# Designing a minibinder against LptE

The target was the LPS-assembly lipoprotein LptE from Saccharospirillum.

Target sequence: MRINARIQQAVLVVLFAAALSGCGYQLKGQFRFAEGLSPLVWQANGHQDELYLITRNTFAVYGLELSERPADTLLAIHRVDDTRVELSEAEVLTLEVEWSLINAQGVAVIEHRRTRSETRLSLSPEIDEDEARLERQTFLRQRIALRLLDQLEAISSEALNRAPESP

Starting binder sequence: HHHHDDDDDDIDDLLMMLQQIQQPLDRMIVSVLQELEAAEEAKEEGGGDDDGDDIDEIIEMLEELLFRLQHAQRFVQELISEAKAAQ

Here is the predicted structure of the unmutated complex.
């Protein structure tokens, strides 16, 4: 199989989409993070490879480095709950993530916060339900990653550098 | 005869091109997600009147765009994996 031919076609499709984004969907370069927040180390209970990759890619758009390599600031993912409620012509899909942010001093700047996203999948006869559900599950993770990013922006330099309260 | 480096050079060029595409693609996905969140917020503030039907069409269009971008991102990631495996 010739990889170059498939890749030339993929490059053209993606370049078309990139041109459309440049015309009307350019990112707002408005997130500013406290100095020292990057890099973050990702630590999750359980197997969360998809959530990790989506979150890392989303954070990278705004210059926030996330990896599994050791770093001073810890993004701890304690629990990820996927739920699905079936209705007669729709499904409600919910993703809830419980997480903490631990600074370099070992202080939980954010402790066991729950961040949630929810979406409705409207079913129609022309849609493959399994594929549409996977797309919505990916969407939920993308939305969680964006909401984590918003909450990380709210953290002040004072909070990020807070020392343990002890005499 | 193929024991020289021509195939590896082609794969290296391909990997570089694919990796250069990933960042703009990620940016487009995040931008569409932000527009979707804004449209959904506007729908809730509008109270679901007749303008809600127009907002629903916009949301559906943005979701379809997101779907296409997700497939393109997956396709690029698969090509990168295949290229790395060929090295």
């Amino acid at each position: 199989m010739r990889i170059n031919a498939r890749i030339q076609q993929a490059v053209l499709v993606v370049l078309f989409a990139a041109a459309l984004s440049g015309c009307g969907y350019q990112l707002k370069g408005q997130f500013r993070f406290a100095e020292g927040l990057s890099p973050l180390v990702w630590q999750a209970n359980g197997h969360q490879d998809e959530l990790y990759l989506i979150t890392r890619n989303t954070f990278a758009v705004y210059g926030l480095e996330l990896s599994e390599r050791p770093a001073d600031t810890l993004l701890a993912i304690h629990r990820v709950d996927d739920t699905r409620v079936e209705l007669s012509e729709a499904e409600v899909l919910t993703l809830e993530v419980e997480w903490s942010l631990i600074n370099a001093q070992g202080v939980a700047v954010i402790e066991h916060r729950r961040t949630r996203s929810e979406t409705r999948l409207s079913l129609s006869p022309e849609i493959d339900e399994d594929e549409a559900r996977l797309e919505r599950q990916t969407f939920l993770r993308q939305r969680i990653a964006l909401r984590l990013l918003d909450q990380l922006e709210a953290i002040s330099s004072e909070a990020l550098n807070r020392a343990p309260e002890s005499p | 005869h193929h024991h020289h480096d021509d195939d590896d050079d082609d794969i290296d060029d391909l990997l570089m091109m694919l990796q250069q595409i990933q960042q703009p693609l990620d940016r487009m996905i995040v931008s569409v997600l932000q527009e979707l969140e804004a449209a959904e917020e506007a729908k809730e503030e509008g109270g679901g009147d007749d303008d809600g039907d127009d907002i629903d069409e916009i949301i559906e269009m943005l979701e379809e765009l997101l779907f296409r971008l997700q497939h393109a991102q997956r396709f690029v990631q698969e090509l990168i994996s295949e290229a790395k495996a060929a090295q």

All structures and binding effects here were model predictions, and experiments might show otherwise.

## Around target Tyr25 and Gln142

Step 1. With L65R, predicted binding came out far stronger than for the starting design, making this variant the current lead. On the binder's second helix, leucine and arginine alike only grazed target Tyr25. Elsewhere, binder Gln34 gained packing and a backbone hydrogen bond with target Lys28, while binder Val30 lost its packing against target Tyr62. The benefit may have been indirect, since the arginine's own contacts did not explain it.

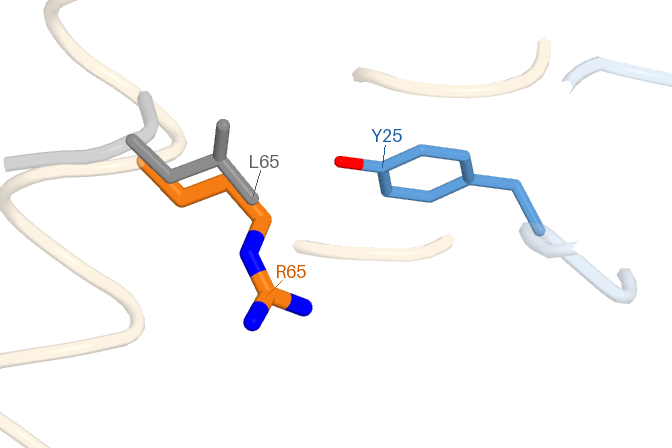
L65R beside target Tyr25, with the old side chain gray, the new one orange and target residues blue. Here and below, any dashes link polar atoms that lie close in one sampled model; the discussion ignores those that don't recur across predictions.

Step 2. With the current lead as the baseline, M28Q+Q70N+A72L raised predicted affinity, and all three swaps were carried forward. On the first helix, binder Met28 had rested against target Tyr25, whereas glutamine merely brushed target Ser21. The shorter Asn70 kept the binder's hydrogen bond to target Gln142 but gave up packing there and on target Thr138. Binder position 72 still hardly reached target Val13. The contacts did not account for the gain, and no swap could be credited alone.

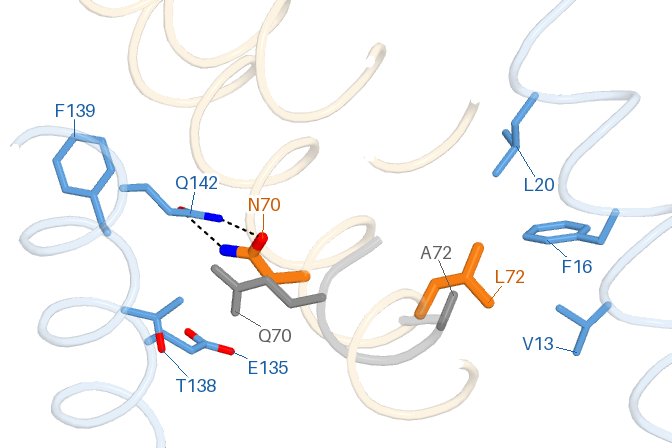
Q70N and A72L with target Val13, Thr138 and Gln142.

## Target Leu27, Phe139 and their neighbors

Step 3. For L18V+R27D+E40M, the prediction was much weaker binding than for the current lead. Binder Val18 lost leucine's faint contact with target Ala10. Binder Arg27 had lain against target Leu27 and Val61, and aspartate traded that packing for a salt bridge to target Lys28. Binder Met40 packed against target Phe139 and Arg143 but could not replace glutamate's salt bridge to that arginine. The new contacts apparently did not make up for the old.

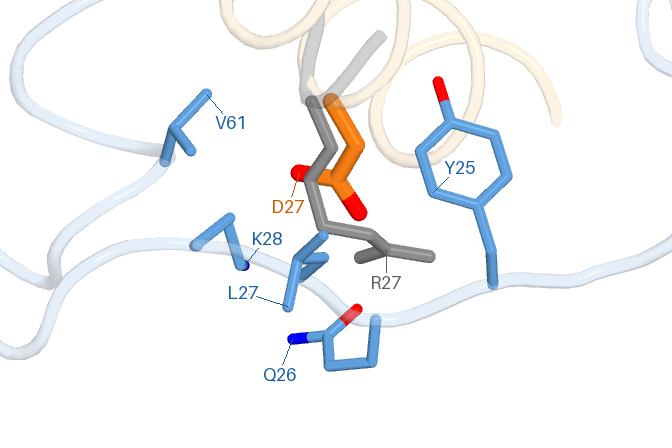
R27D with target Leu27, Lys28 and Val61.

Step 4. Introduced into the current lead, L66V+Q73F+L79Q produced a loss in predicted binding. Binder position 66 still met target Phe139, and position 73 remained at the fringe near target Asn57. Polar Gln79 lost leucine's hydrophobic contact with target Ala10, and nearby binder Glu82 lost its salt bridge to target Arg6. Loosening this end of the second helix may have contributed.

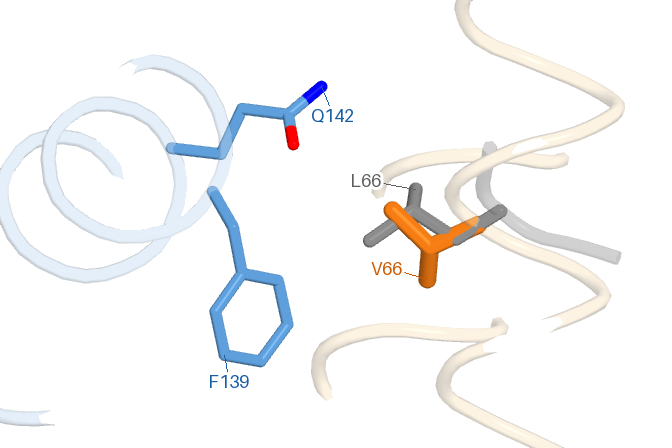
L66V with target Phe139 and Gln142.

Step 5. Versus the current lead, the V30R+E35M+E40Y variant was predicted to be a far weaker binder. No reliable pose emerged, so only the old contacts offered clues. Binder Val30 had nestled against target Leu27, Thr58 and Val61, a largely nonpolar patch probably ill suited to a long, charged arginine. The other swaps removed the charges that paired binder Glu35 with target Lys28 and binder Glu40 with target Arg143.

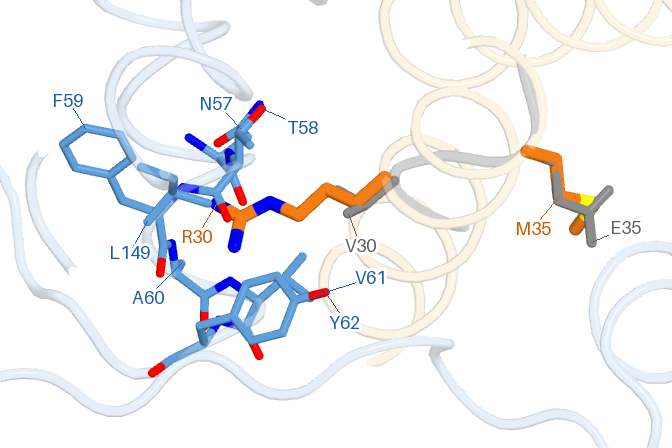
V30R and E35M laid onto the earlier design's pose, with target Thr58, Val61 and Tyr62.

## The interface margins and target Arg147

Step 6. There was reason to expect that Q28L+F67W+E82R made binding weaker than for the current lead. Binder Leu28 regained packing against target Tyr25. However, the bulkier Trp67 touched target Glu135 without keeping phenylalanine's contact with target Arg136. Reversing the charge at binder position 82 also removed the salt bridge to target Arg6. Either loss could have outweighed the added packing.

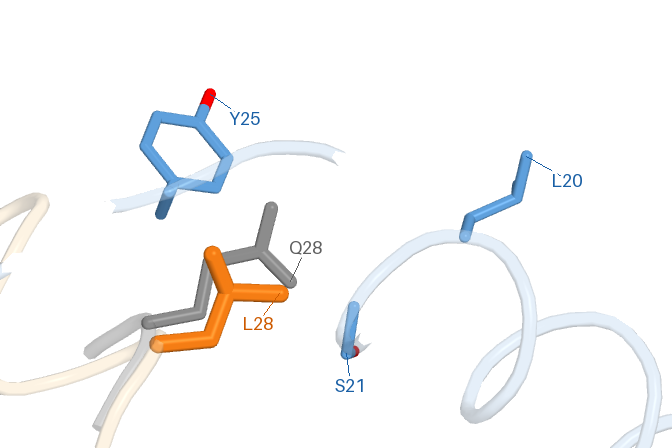
Q28L with target Leu20, Ser21 and Tyr25.

Step 7. With E37S+N70G+L72R, predicted binding came out far weaker than for the current lead, and the binder could not be placed with confidence. Binder Glu37 had formed salt bridges with target Arg143 and Arg147, Asn70 had hydrogen-bonded to target Gln142, and Leu72 had skimmed target Val13. Glycine offers no side-chain hydrogen bond and tends to destabilize helices, but the blame could not be divided among these swaps.

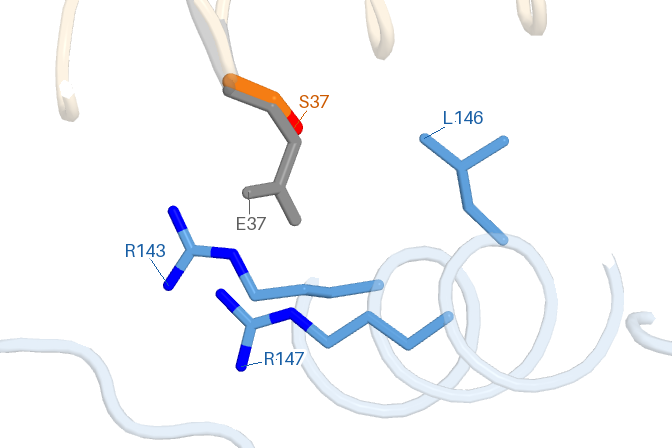
E37S laid onto the earlier design's pose, with target Arg143, Leu146 and Arg147.

## Binder positions 30 and 66

Step 8. Taking the current lead as the baseline, V30L lowered predicted affinity. Binder Leu30 left valine's site among target Leu27, Thr58 and Val61 and met target Leu146 instead. The pose shifted, and binder Leu14, Ile21 and Arg27 lost their packing against target Ile7, Val14 and Val61, respectively. Because leucine is also hydrophobic, this single swap suggested that size and shape mattered here.

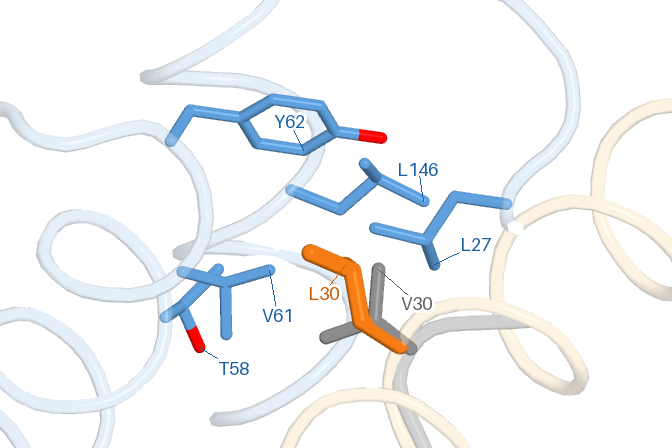
V30L with target Leu27, Thr58, Val61 and Leu146.

Step 9. For L66I, the prediction was essentially unchanged binding, and the current lead stayed. Binder Ile66 packed against target Phe139 as leucine had. Binder Glu63 and Phe67 also picked up that ring, while binder Arg27 lost contact with target Leu27. The site seemed to accept either branching pattern in an aliphatic side chain of this size.

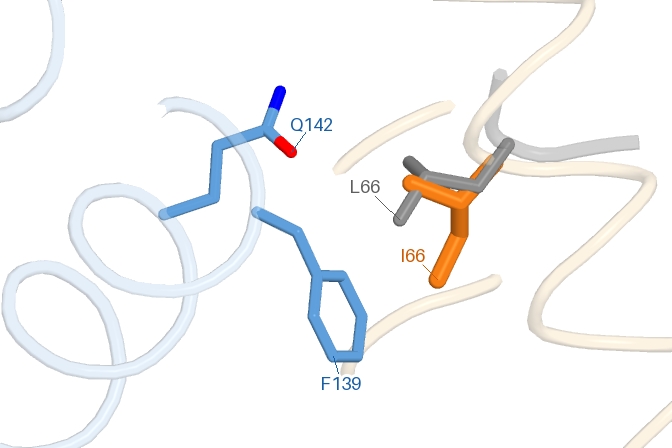
L66I with target Phe139 and Gln142.

Step 10. Introduced into the current lead, V30R+E63Q+N70M produced a large loss in predicted binding. In a shifted pose, binder Arg30 abandoned valine's patch and formed salt bridges with target Asp150 and Glu153. Binder Gln63 exchanged a salt bridge with target Arg136 for a backbone hydrogen bond to target Glu118. Binder Met70 replaced the hydrogen bond to target Gln142 with packing, while binder Leu33 lost its hold on target Phe139 and Gln142. Plausible new contacts could evidently accompany a poorer overall fit.

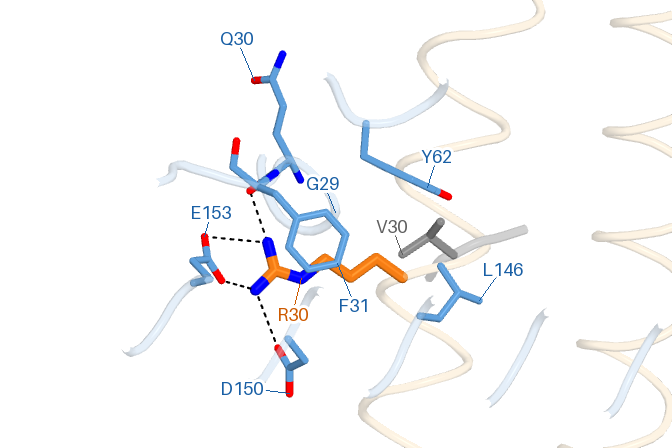
V30R with target Phe31, Asp150 and Glu153.

Step 11. Versus the current lead, the L66F variant was probably the weaker binder in the model. Binder Phe66 kept the contact with target Phe139 and extended to target Gln142. Meanwhile, binder Asn70 lost its hydrogen bond to that glutamine, and binder Val30 lost contact with target Thr58. The larger ring may have crowded a site that leucine and isoleucine filled comfortably.

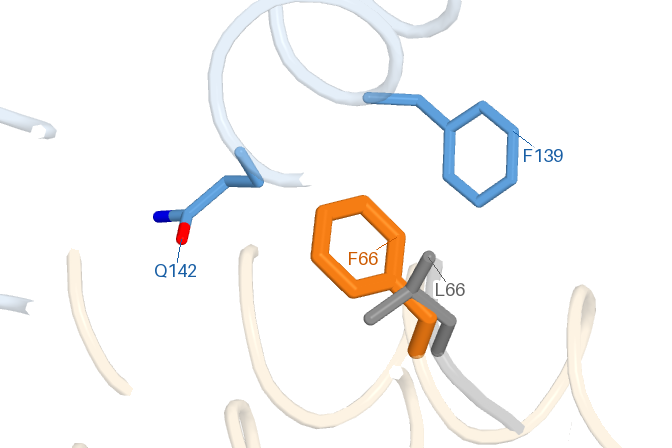
L66F with target Phe139 and Gln142.

## Charged and polar positions along both helices

Step 12. There was reason to expect that E40K made binding far weaker than for the current lead. Binder Glu40 had paired with target Arg143, and lysine put a positive charge beside that arginine, probably turning attraction into repulsion. This isolated swap supported the importance of an acid here, consistent with the poor predictions for the combinations carrying methionine or tyrosine at this position.

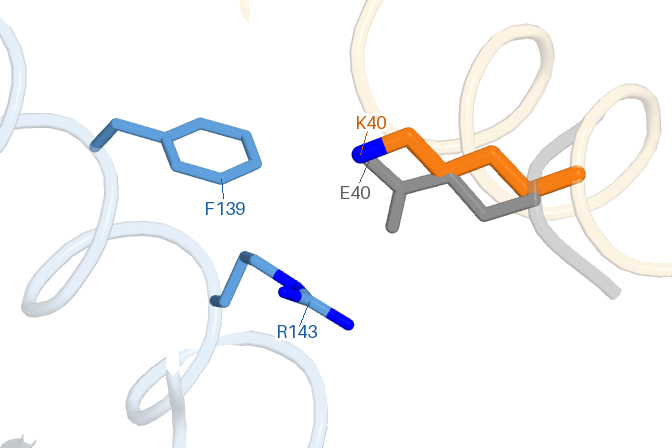
E40K with target Phe139 and Arg143.

Step 13. With E35I+F67W+E82D, predicted binding came out far weaker than for the current lead. Binder Ile35 touched target Leu27 in place of glutamate's salt bridge to target Lys28. Binder Trp67 again missed target Arg136. Binder Asp82 kept the negative charge yet lost target Arg6, perhaps because it was shorter. The pose also moved, pulling binder Arg27 and Val30 off target Leu27.

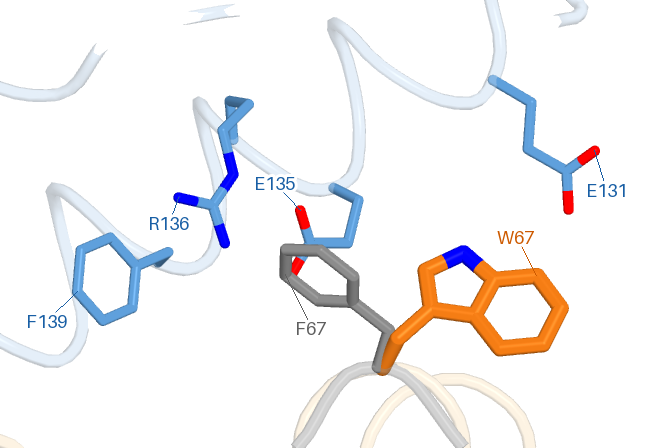
F67W with target Glu135, Arg136 and Phe139.

Step 14. Against the baseline of the current lead, Q77N left predicted affinity about level and was not carried forward. Neither amide made a lasting contact with the target from this spot on the binder's second helix, so shortening it presumably cost little.

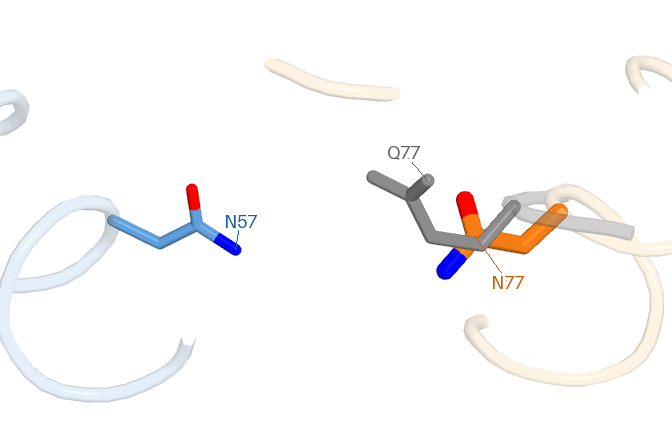
Q77N with target Asn57.

Step 15. For E37Q, the prediction was binding about equal to that of the current lead, which was retained. The binder lost Glu37's salt bridges to target Arg143 and Arg147, and glutamine only brushed target Leu146, Arg147 and Asp150. This charge therefore seemed dispensable, and its removal alone was unlikely to explain step 7.

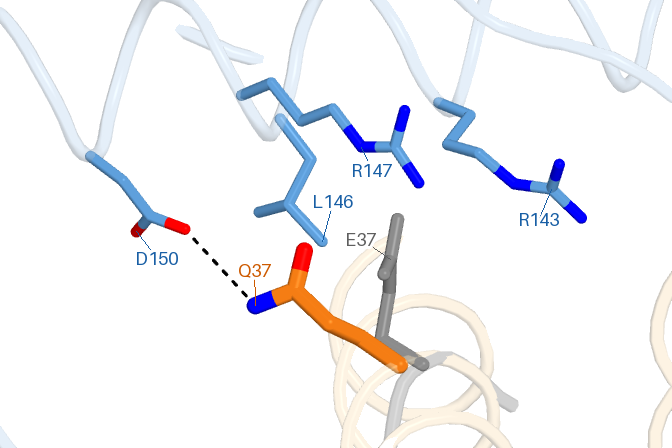
E37Q with target Arg143, Leu146, Arg147 and Asp150.

Step 16. Introduced into the current lead, E40G+N70Q+F75K produced a large loss in predicted binding, with no trustworthy pose. Binder Phe75 had lacked a stable target contact, and glutamine at binder position 70 had hydrogen-bonded to target Gln142 in earlier designs, as asparagine did. Losing binder Glu40's salt bridge to target Arg143 was thus a likely contributor, though it was not isolated here.

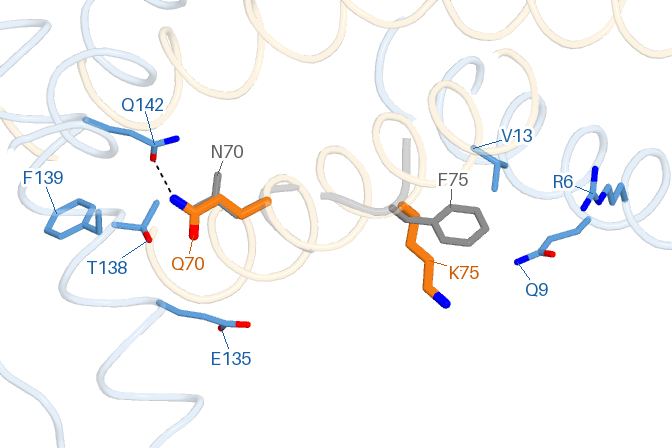
N70Q and F75K with target Arg6, Val13 and Gln142.

## What LptE wanted from a binder

The best design came from step 2 and carried M28Q+L65R+Q70N+A72L. It had a confidently modelled interface and far stronger predicted binding than the starting design.

Final binder sequence: HHHHDDDDDDIDDLLMMLQQIQQPLDRQIVSVLQELEAAEEAKEEGGGDDDGDDIDEIIEMLEERLFRLNHLQRFVQELISEAKAAQ

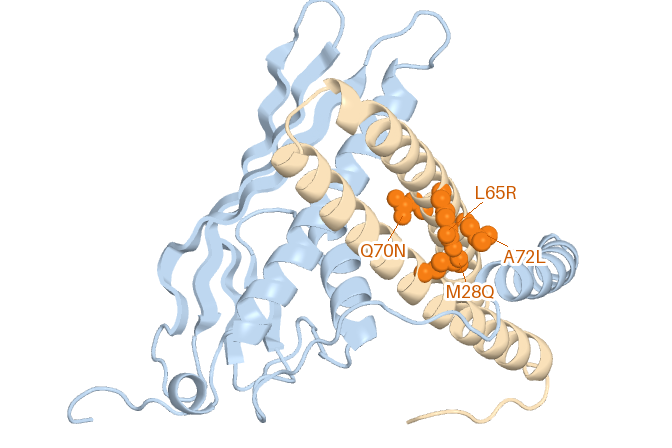
The final complex, with the target pale blue, the binder pale orange and side chains that differ from the start as orange spheres.

The predictions favored a compact valine at binder position 30, against target Leu27, Thr58 and Val61, and leucine or isoleucine at 66, against target Phe139, which binder Leu33 and Leu36 also covered. They favored glutamate at binder position 40, facing target Arg143, whereas neutral glutamine sufficed at 37. Arginine at 65 brought a large predicted gain despite little direct contact.

Evidence from combined swaps more tentatively favored keeping binder Arg27, Phe67 and Leu79 for packing, Asn70 for its hydrogen bond to target Gln142, and Glu35, Glu63 and Glu82 opposite target Lys28, Arg136 and Arg6, respectively. Above all, the predictions argued against extra bulk at binder positions 30 and 66 and a positive charge at 40.